Client: The target is a GNAT superfamily N-acetyltransferase from Catenuloplanes.

Target sequence: MHPTITRAEASDAAWTTDLITRALEGHAPAVWLIPPRDRRHAILSRAIRTAVDAALVHGEVLCTPERNAVAVWLAHGAGDAWPTLPGRWDARVDAITAEFRDRFGRLATLLAAHHPAEPHHHLLFMAVEPNRRGEGLGSALLRAHHARLDAEGIPAYLVSGNPAARDLYARHGYRAADPLLLPDGAPFWPMWRPSRPGTPETTRN

Starting binder: MKESWNERFEKLRGMPPKESFKELLEMGEEFEKEVKEMKESGASEEEIKEFQREFDFYVMVYVLLNFGVN

Consultant: The structures and binding outcomes here are all computed predictions, with no experimental measurements behind them.

Client: What happens with R53E and V61N in the binder's third helix? R53 lies against target W89 and D94, and V61 against target T50 and W82.

Consultant: The pair is predicted to be neutral, so the start remains the running best. E53 touches target A95 instead, while N61 loses W82 but hydrogen-bonds to T50. The new bond may offset the lost packing.

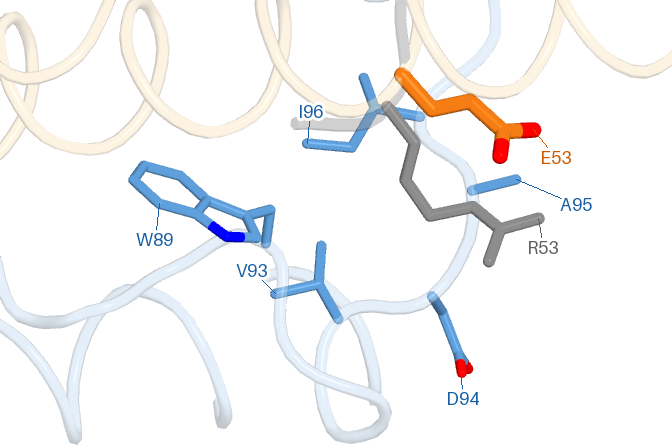
R53E near target W89, D94 and A95, with the old side chain gray, the new one orange and target residues blue. In every panel, a dashed line is a polar contact in that particular model; the discussion ignores those that don't recur across predictions.

Client: And R53I, F55M and L65F in the same helix? F55 has no steady partner, while L65 touches target A51, L74, W82 and P83.

Consultant: Predicted binding is about the same, and the start stays. This mutant cannot be placed reliably on the target, so contacts offer no explanation.

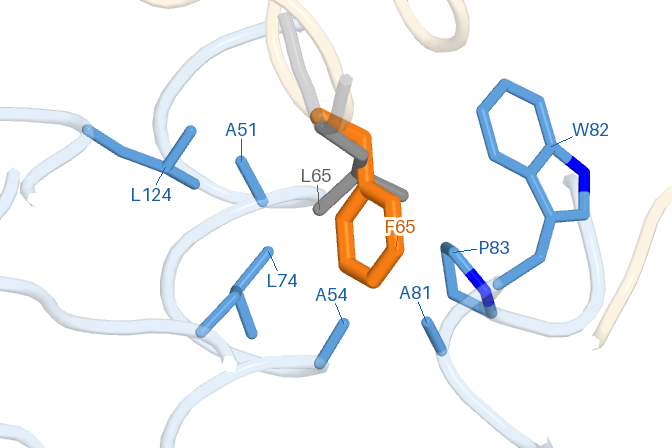
L65F among target A51, L74, W82 and P83.

Client: What about V59Y and L65E? V59, also in helix 3, makes no consistent contact, and L65 has those same nonpolar neighbors.

Consultant: Predicted binding is much stronger, making this the running best. Y59 reaches target R101, F104 and G105, while E65 keeps only A51. Binder E32 also gains a salt bridge to R101. The tyrosine plausibly covers surface that valine cannot reach, but neither substitution can take the credit alone.

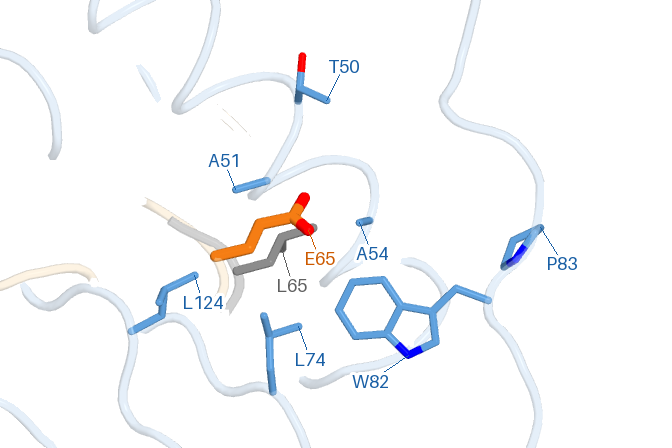
L65E beside target A51, L74, W82 and P83.

Client: In helix 2, P17 rests on target H76 and H115, and F21 on target A108, T109 and A112. What do P17N and F21L do?

Consultant: They are predicted to weaken binding greatly and are dropped. N17 loses H76 and L21 loses A108. Leucine may cover this alanine-rich stretch of target helix less well than a flat ring does, and losing proline may loosen the start of binder helix 2.

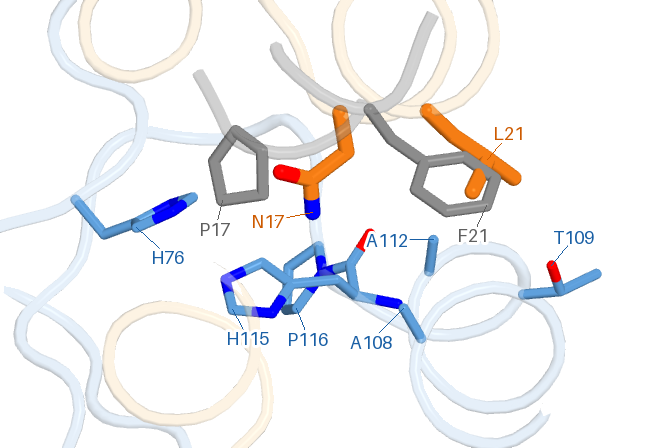
F21L and P17N with target H76, A108, T109, A112 and H115.

Client: How about R13K and M60L? Loop residue R13 leans on target W82, and M60 in helix 3 sits among target I43, A47, I96 and F104.

Consultant: This mutant is predicted to be strongly deleterious, so the running best stands. K13 still touches W82, but L60 loses I43 and I96. Methionine's long, flexible chain probably reaches parts of this hydrophobic patch that branched leucine cannot, though R13K may contribute.

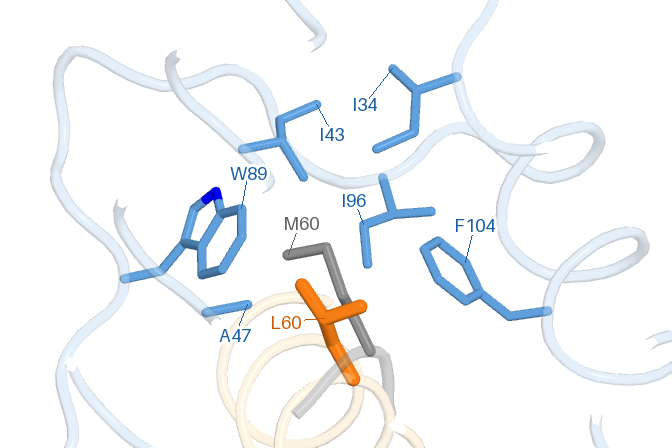
M60L among target I43, A47, I96 and F104.

Client: Suppose M60L comes with E65L, where the glutamate touches only target A51?

Consultant: Predicted binding is far weaker, and neither is kept. L65 adds target W82, but L60 again misses I96, and binder D56 stops packing against target R101. Suspicion of M60L grows, although it is still not isolated.

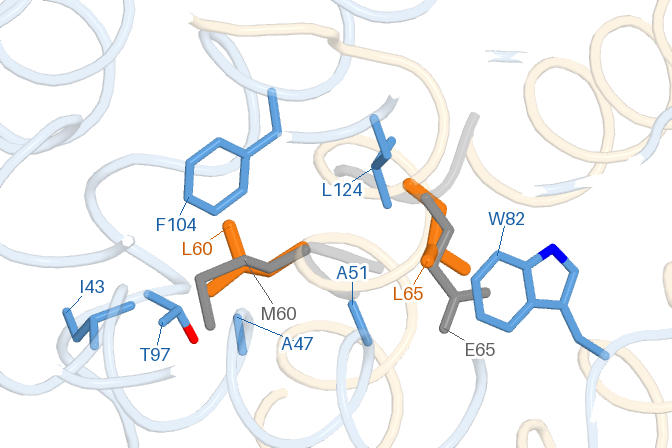
E65L and M60L with target I43, A47, A51, W82 and F104.

Client: What of R13V with F57S? R13 touches target W82, and F57 in helix 3 lies against target R46 and W89.

Consultant: They are predicted to weaken binding sharply and are set aside. The model gives no trustworthy placement. Trading an aromatic ring for a small polar group would be expected to cost packing, but that is an inference from chemistry alone.

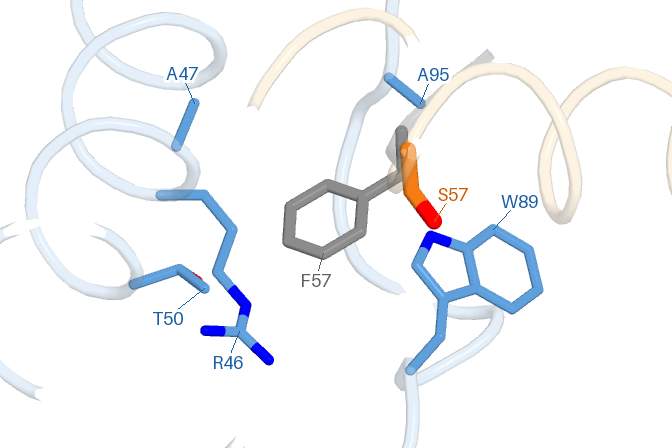
F57S laid onto the earlier design's pose, near target R46, T50 and W89.

Client: And M27L with R53E? M27 in helix 2 has no regular target contact, and R53 now rests on target W89.

Consultant: The pair is predicted to be beneficial and joins the running best. L27 still has no steady partner, and E53 only grazes target W89, D94 and I96. Nearby, binder F57 gains packing against target R88, and Y58 hydrogen-bonds to that residue's backbone. The helix may settle better against this target loop, but the responsible substitution is unclear, especially as R53E also appears in a neutral pair.

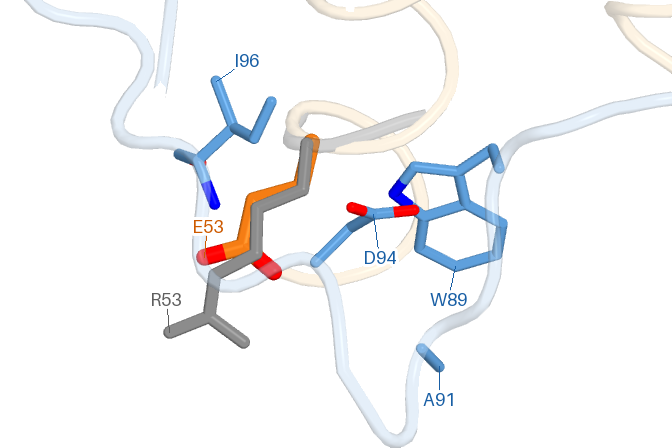
R53E near target W89, D94 and I96.

Client: In helix 3, E54 touches target W89, L64 meets target A47 and F104, and N66 brushes target H76, H115, H122 and L124. How do E54D, L64R and N66S fare?

Consultant: Predicted binding is much weaker, so all are discarded. The bound arrangement is uncertain. Arginine at 64 would put a charge into a hydrophobic patch, a plausible cause, though the other substitutions may matter too.

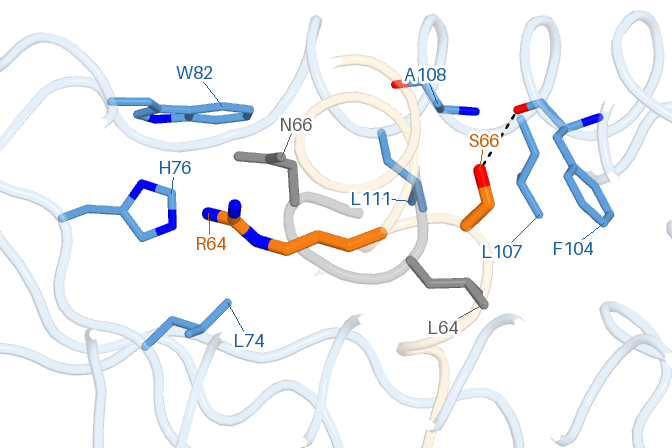
L64R and N66S with target L74, H76, F104 and L107.

Client: What about E54Y and V63W? E54 lies on target W89, and V63, further along the helix, on target F104 and A108.

Consultant: They are predicted to be highly deleterious, leaving the running best unchanged. W63 adds target L107 and L111 and a hydrogen bond to the F104 backbone. However, Y54 loses W89, and binder E10 loses target T84 and L85. The bulky tryptophan may shift the binder at the expense of contacts elsewhere.

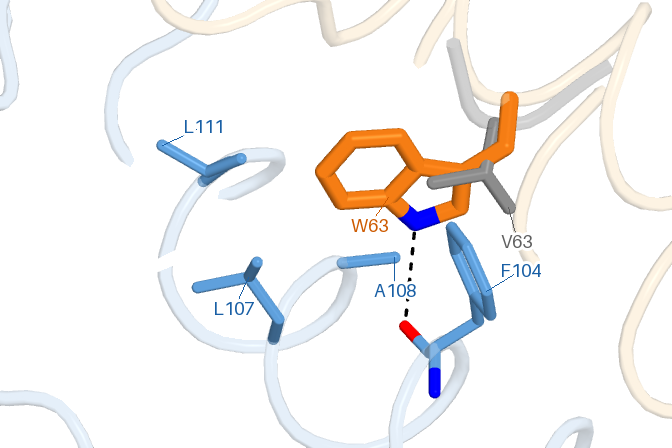
V63W against target F104, L107, A108 and L111.

Client: And E10D with F21W? E10 in helix 1 touches target T84 and L85 and hydrogen-bonds to the L85 backbone. F21 covers target A108, T109 and A112.

Consultant: Predicted binding is weaker, and the pair is not kept. D10 retains the backbone bond and adds a hydrogen bond to T84, but no longer packs against L85. W21 has the same partners as phenylalanine. The shorter acid or larger ring may fit less well, though the contacts do not settle it.

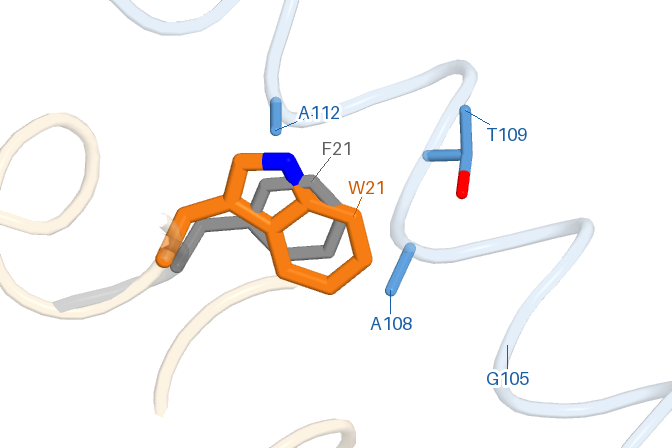
F21W over target A108, T109 and A112.

Client: What happens with E65L and V69I? E65 touches target A51, and V69, in the binder's tail, touches target P29 and V159.

Consultant: This mutant is predicted to weaken binding greatly, so the running best holds. L65 adds target P83 and I69 adds target L107 and L111, yet binder K18 loses hydrogen bonds to the backbone of target A112 and A113. Both mutants containing E65L fare badly, suggesting that glutamate is preferred, for reasons its own contacts do not reveal.

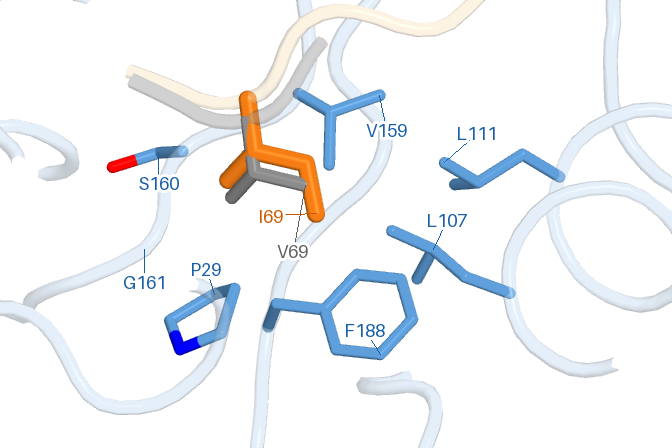
V69I among target P29, L107, L111 and V159.

Client: How about Y58F and E65D? Y58 in helix 3 lies on target W89 and hydrogen-bonds to the backbone of R88 and W89, while E65 still meets target A51.

Consultant: Predicted binding is far weaker, and both are dropped. No dependable bound structure emerges. Phenylalanine lacks the hydroxyl that can bond to that backbone, and aspartate has less reach than glutamate, so either could be responsible.

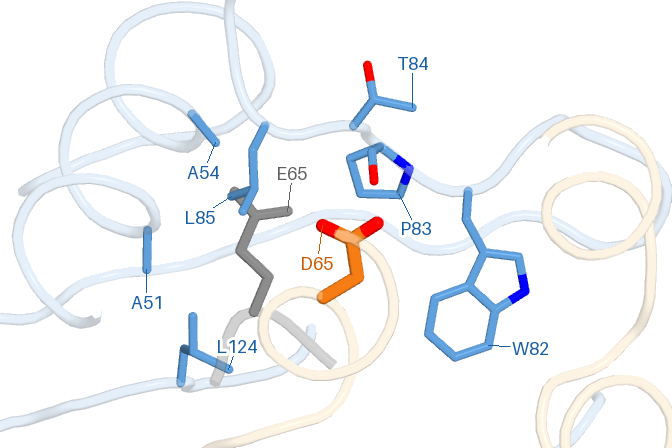
E65D near target A51, W82 and P83.

Client: What do P17V, L24F and L64I do? P17 touches target H76 and H115, binder L24 in helix 2 has no stable contact, and L64 meets target A47 and F104.

Consultant: Together they are predicted to strengthen binding, and this becomes the running best. V17 keeps only H115, but F24 reaches target A108 and I64 adds target F125. Fuller hydrophobic packing may explain the gain, although the individual contributions cannot be separated.

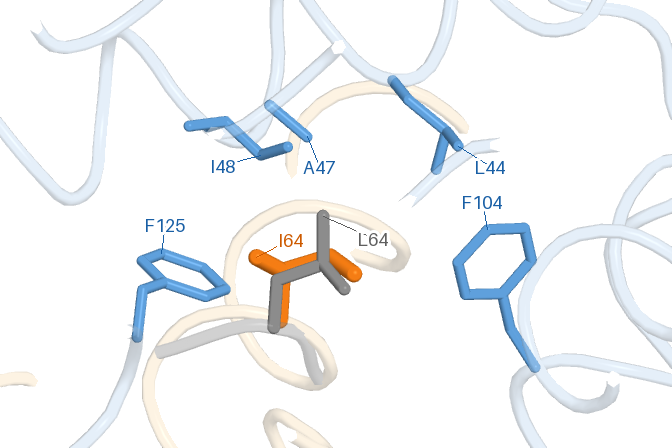
L64I among target A47, F104 and F125.

Client: And V17S, K18Q and D56I? V17 touches target H115, and K18 skims target A112, A113 and H115. D56 in helix 3 lies against target I96 and forms a salt bridge with target R101.

Consultant: The combination is predicted to be severely deleterious and is not carried forward. Its position on the target is unresolved. Isoleucine cannot form the salt bridge, a likely cost, and the helix 2 substitutions may add to it.

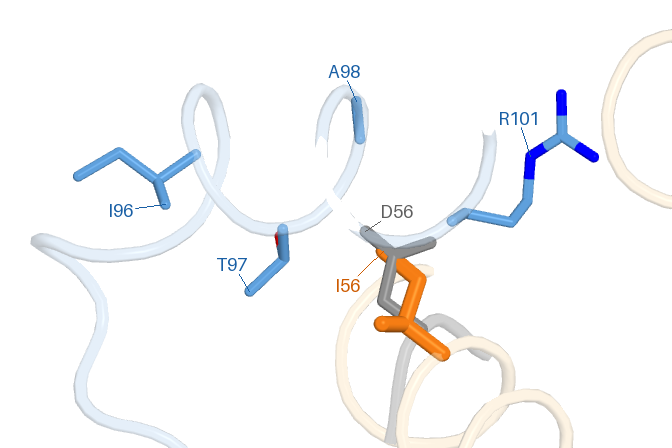
D56I near target I96, A98 and R101.

Client: What about D56E, Y59L and N70V? D56 pairs with target R101, and Y59 covers target R101, F104 and G105. The terminal N70 hydrogen-bonds to the backbone of target L123, L124 and M126, touches F125 and Y169, and makes backbone-to-backbone bonds with V159 and G161.

Consultant: Predicted binding is much weaker, so the running best stays. E56 keeps the salt bridge, while L59 loses G105. V70 packs against the target's strands and retains the backbone-to-backbone bonds, but loses those to L123, L124 and M126. Nonpolar packing probably cannot replace the asparagine amide, although the blame may be shared.

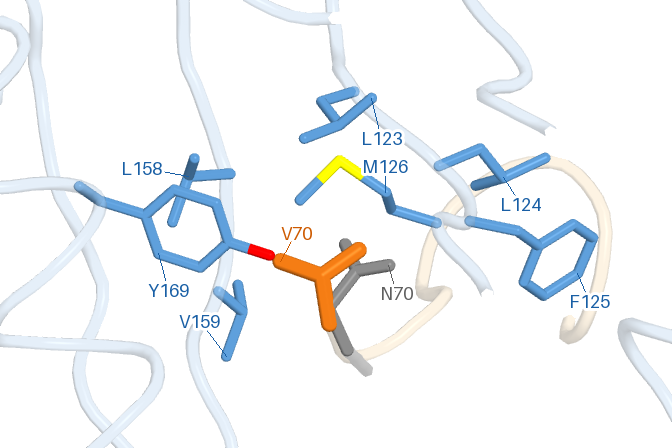
N70V beside target L123, L124, F125, M126 and Y169.

Client: In the loop before helix 2, R13 rests on target W82 and P16 on target G77. How do R13L and P16S fare?

Consultant: They are predicted to weaken binding and are left out. L13 hardly reaches W82, S16 has no steady contact, and binder Y58 loses its bond to the backbone of target W89. Arginine's length and proline's rigidity may help seat this loop.

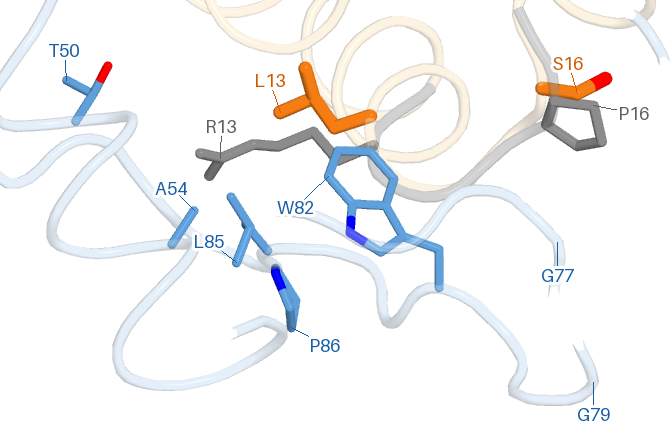
R13L and P16S near target G77, G79 and W82.

Client: Which design is best overall?

Consultant: The one carrying P17V, L24F, M27L, R53E, V59Y, L64I and L65E. Its predicted binding is far stronger than the start's, and its interface is modelled with confidence.

Final binder: MKESWNERFEKLRGMPVKESFKEFLELGEEFEKEVKEMKESGASEEEIKEFQEEFDFYYMVYVIENFGVN

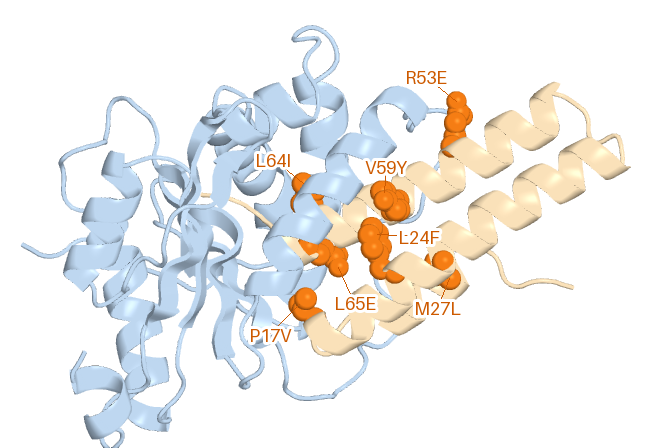
The whole final complex, with the target pale blue, the binder pale orange and side chains that differ from the start as orange spheres.

Client: So what does this target want from a binder?

Consultant: The substitutions come in groups, so preferences at single positions are inferences. The predictions favor an interface carried by binder helix 3, with flexible M60, compact V63 and aliphatic I64 around target F104. They favor aromatics alongside: F57 and the hydrogen-bonding Y58 at target W89, and Y59 across target R101 to G105. An acid at binder 56 pairs with R101, and glutamate appears preferable at 65.

Elsewhere, they favor phenylalanines at binder 21 and 24 against target A108, R13 against target W82, and N70 bonding to the backbone of the target's strands. They disfavor mutants with leucine at 60, a charge at 64, leucine or aspartate at 65, or extra bulk at 21, 63 or 69, as well as those that give up the interface's aromatic rings or polar anchors.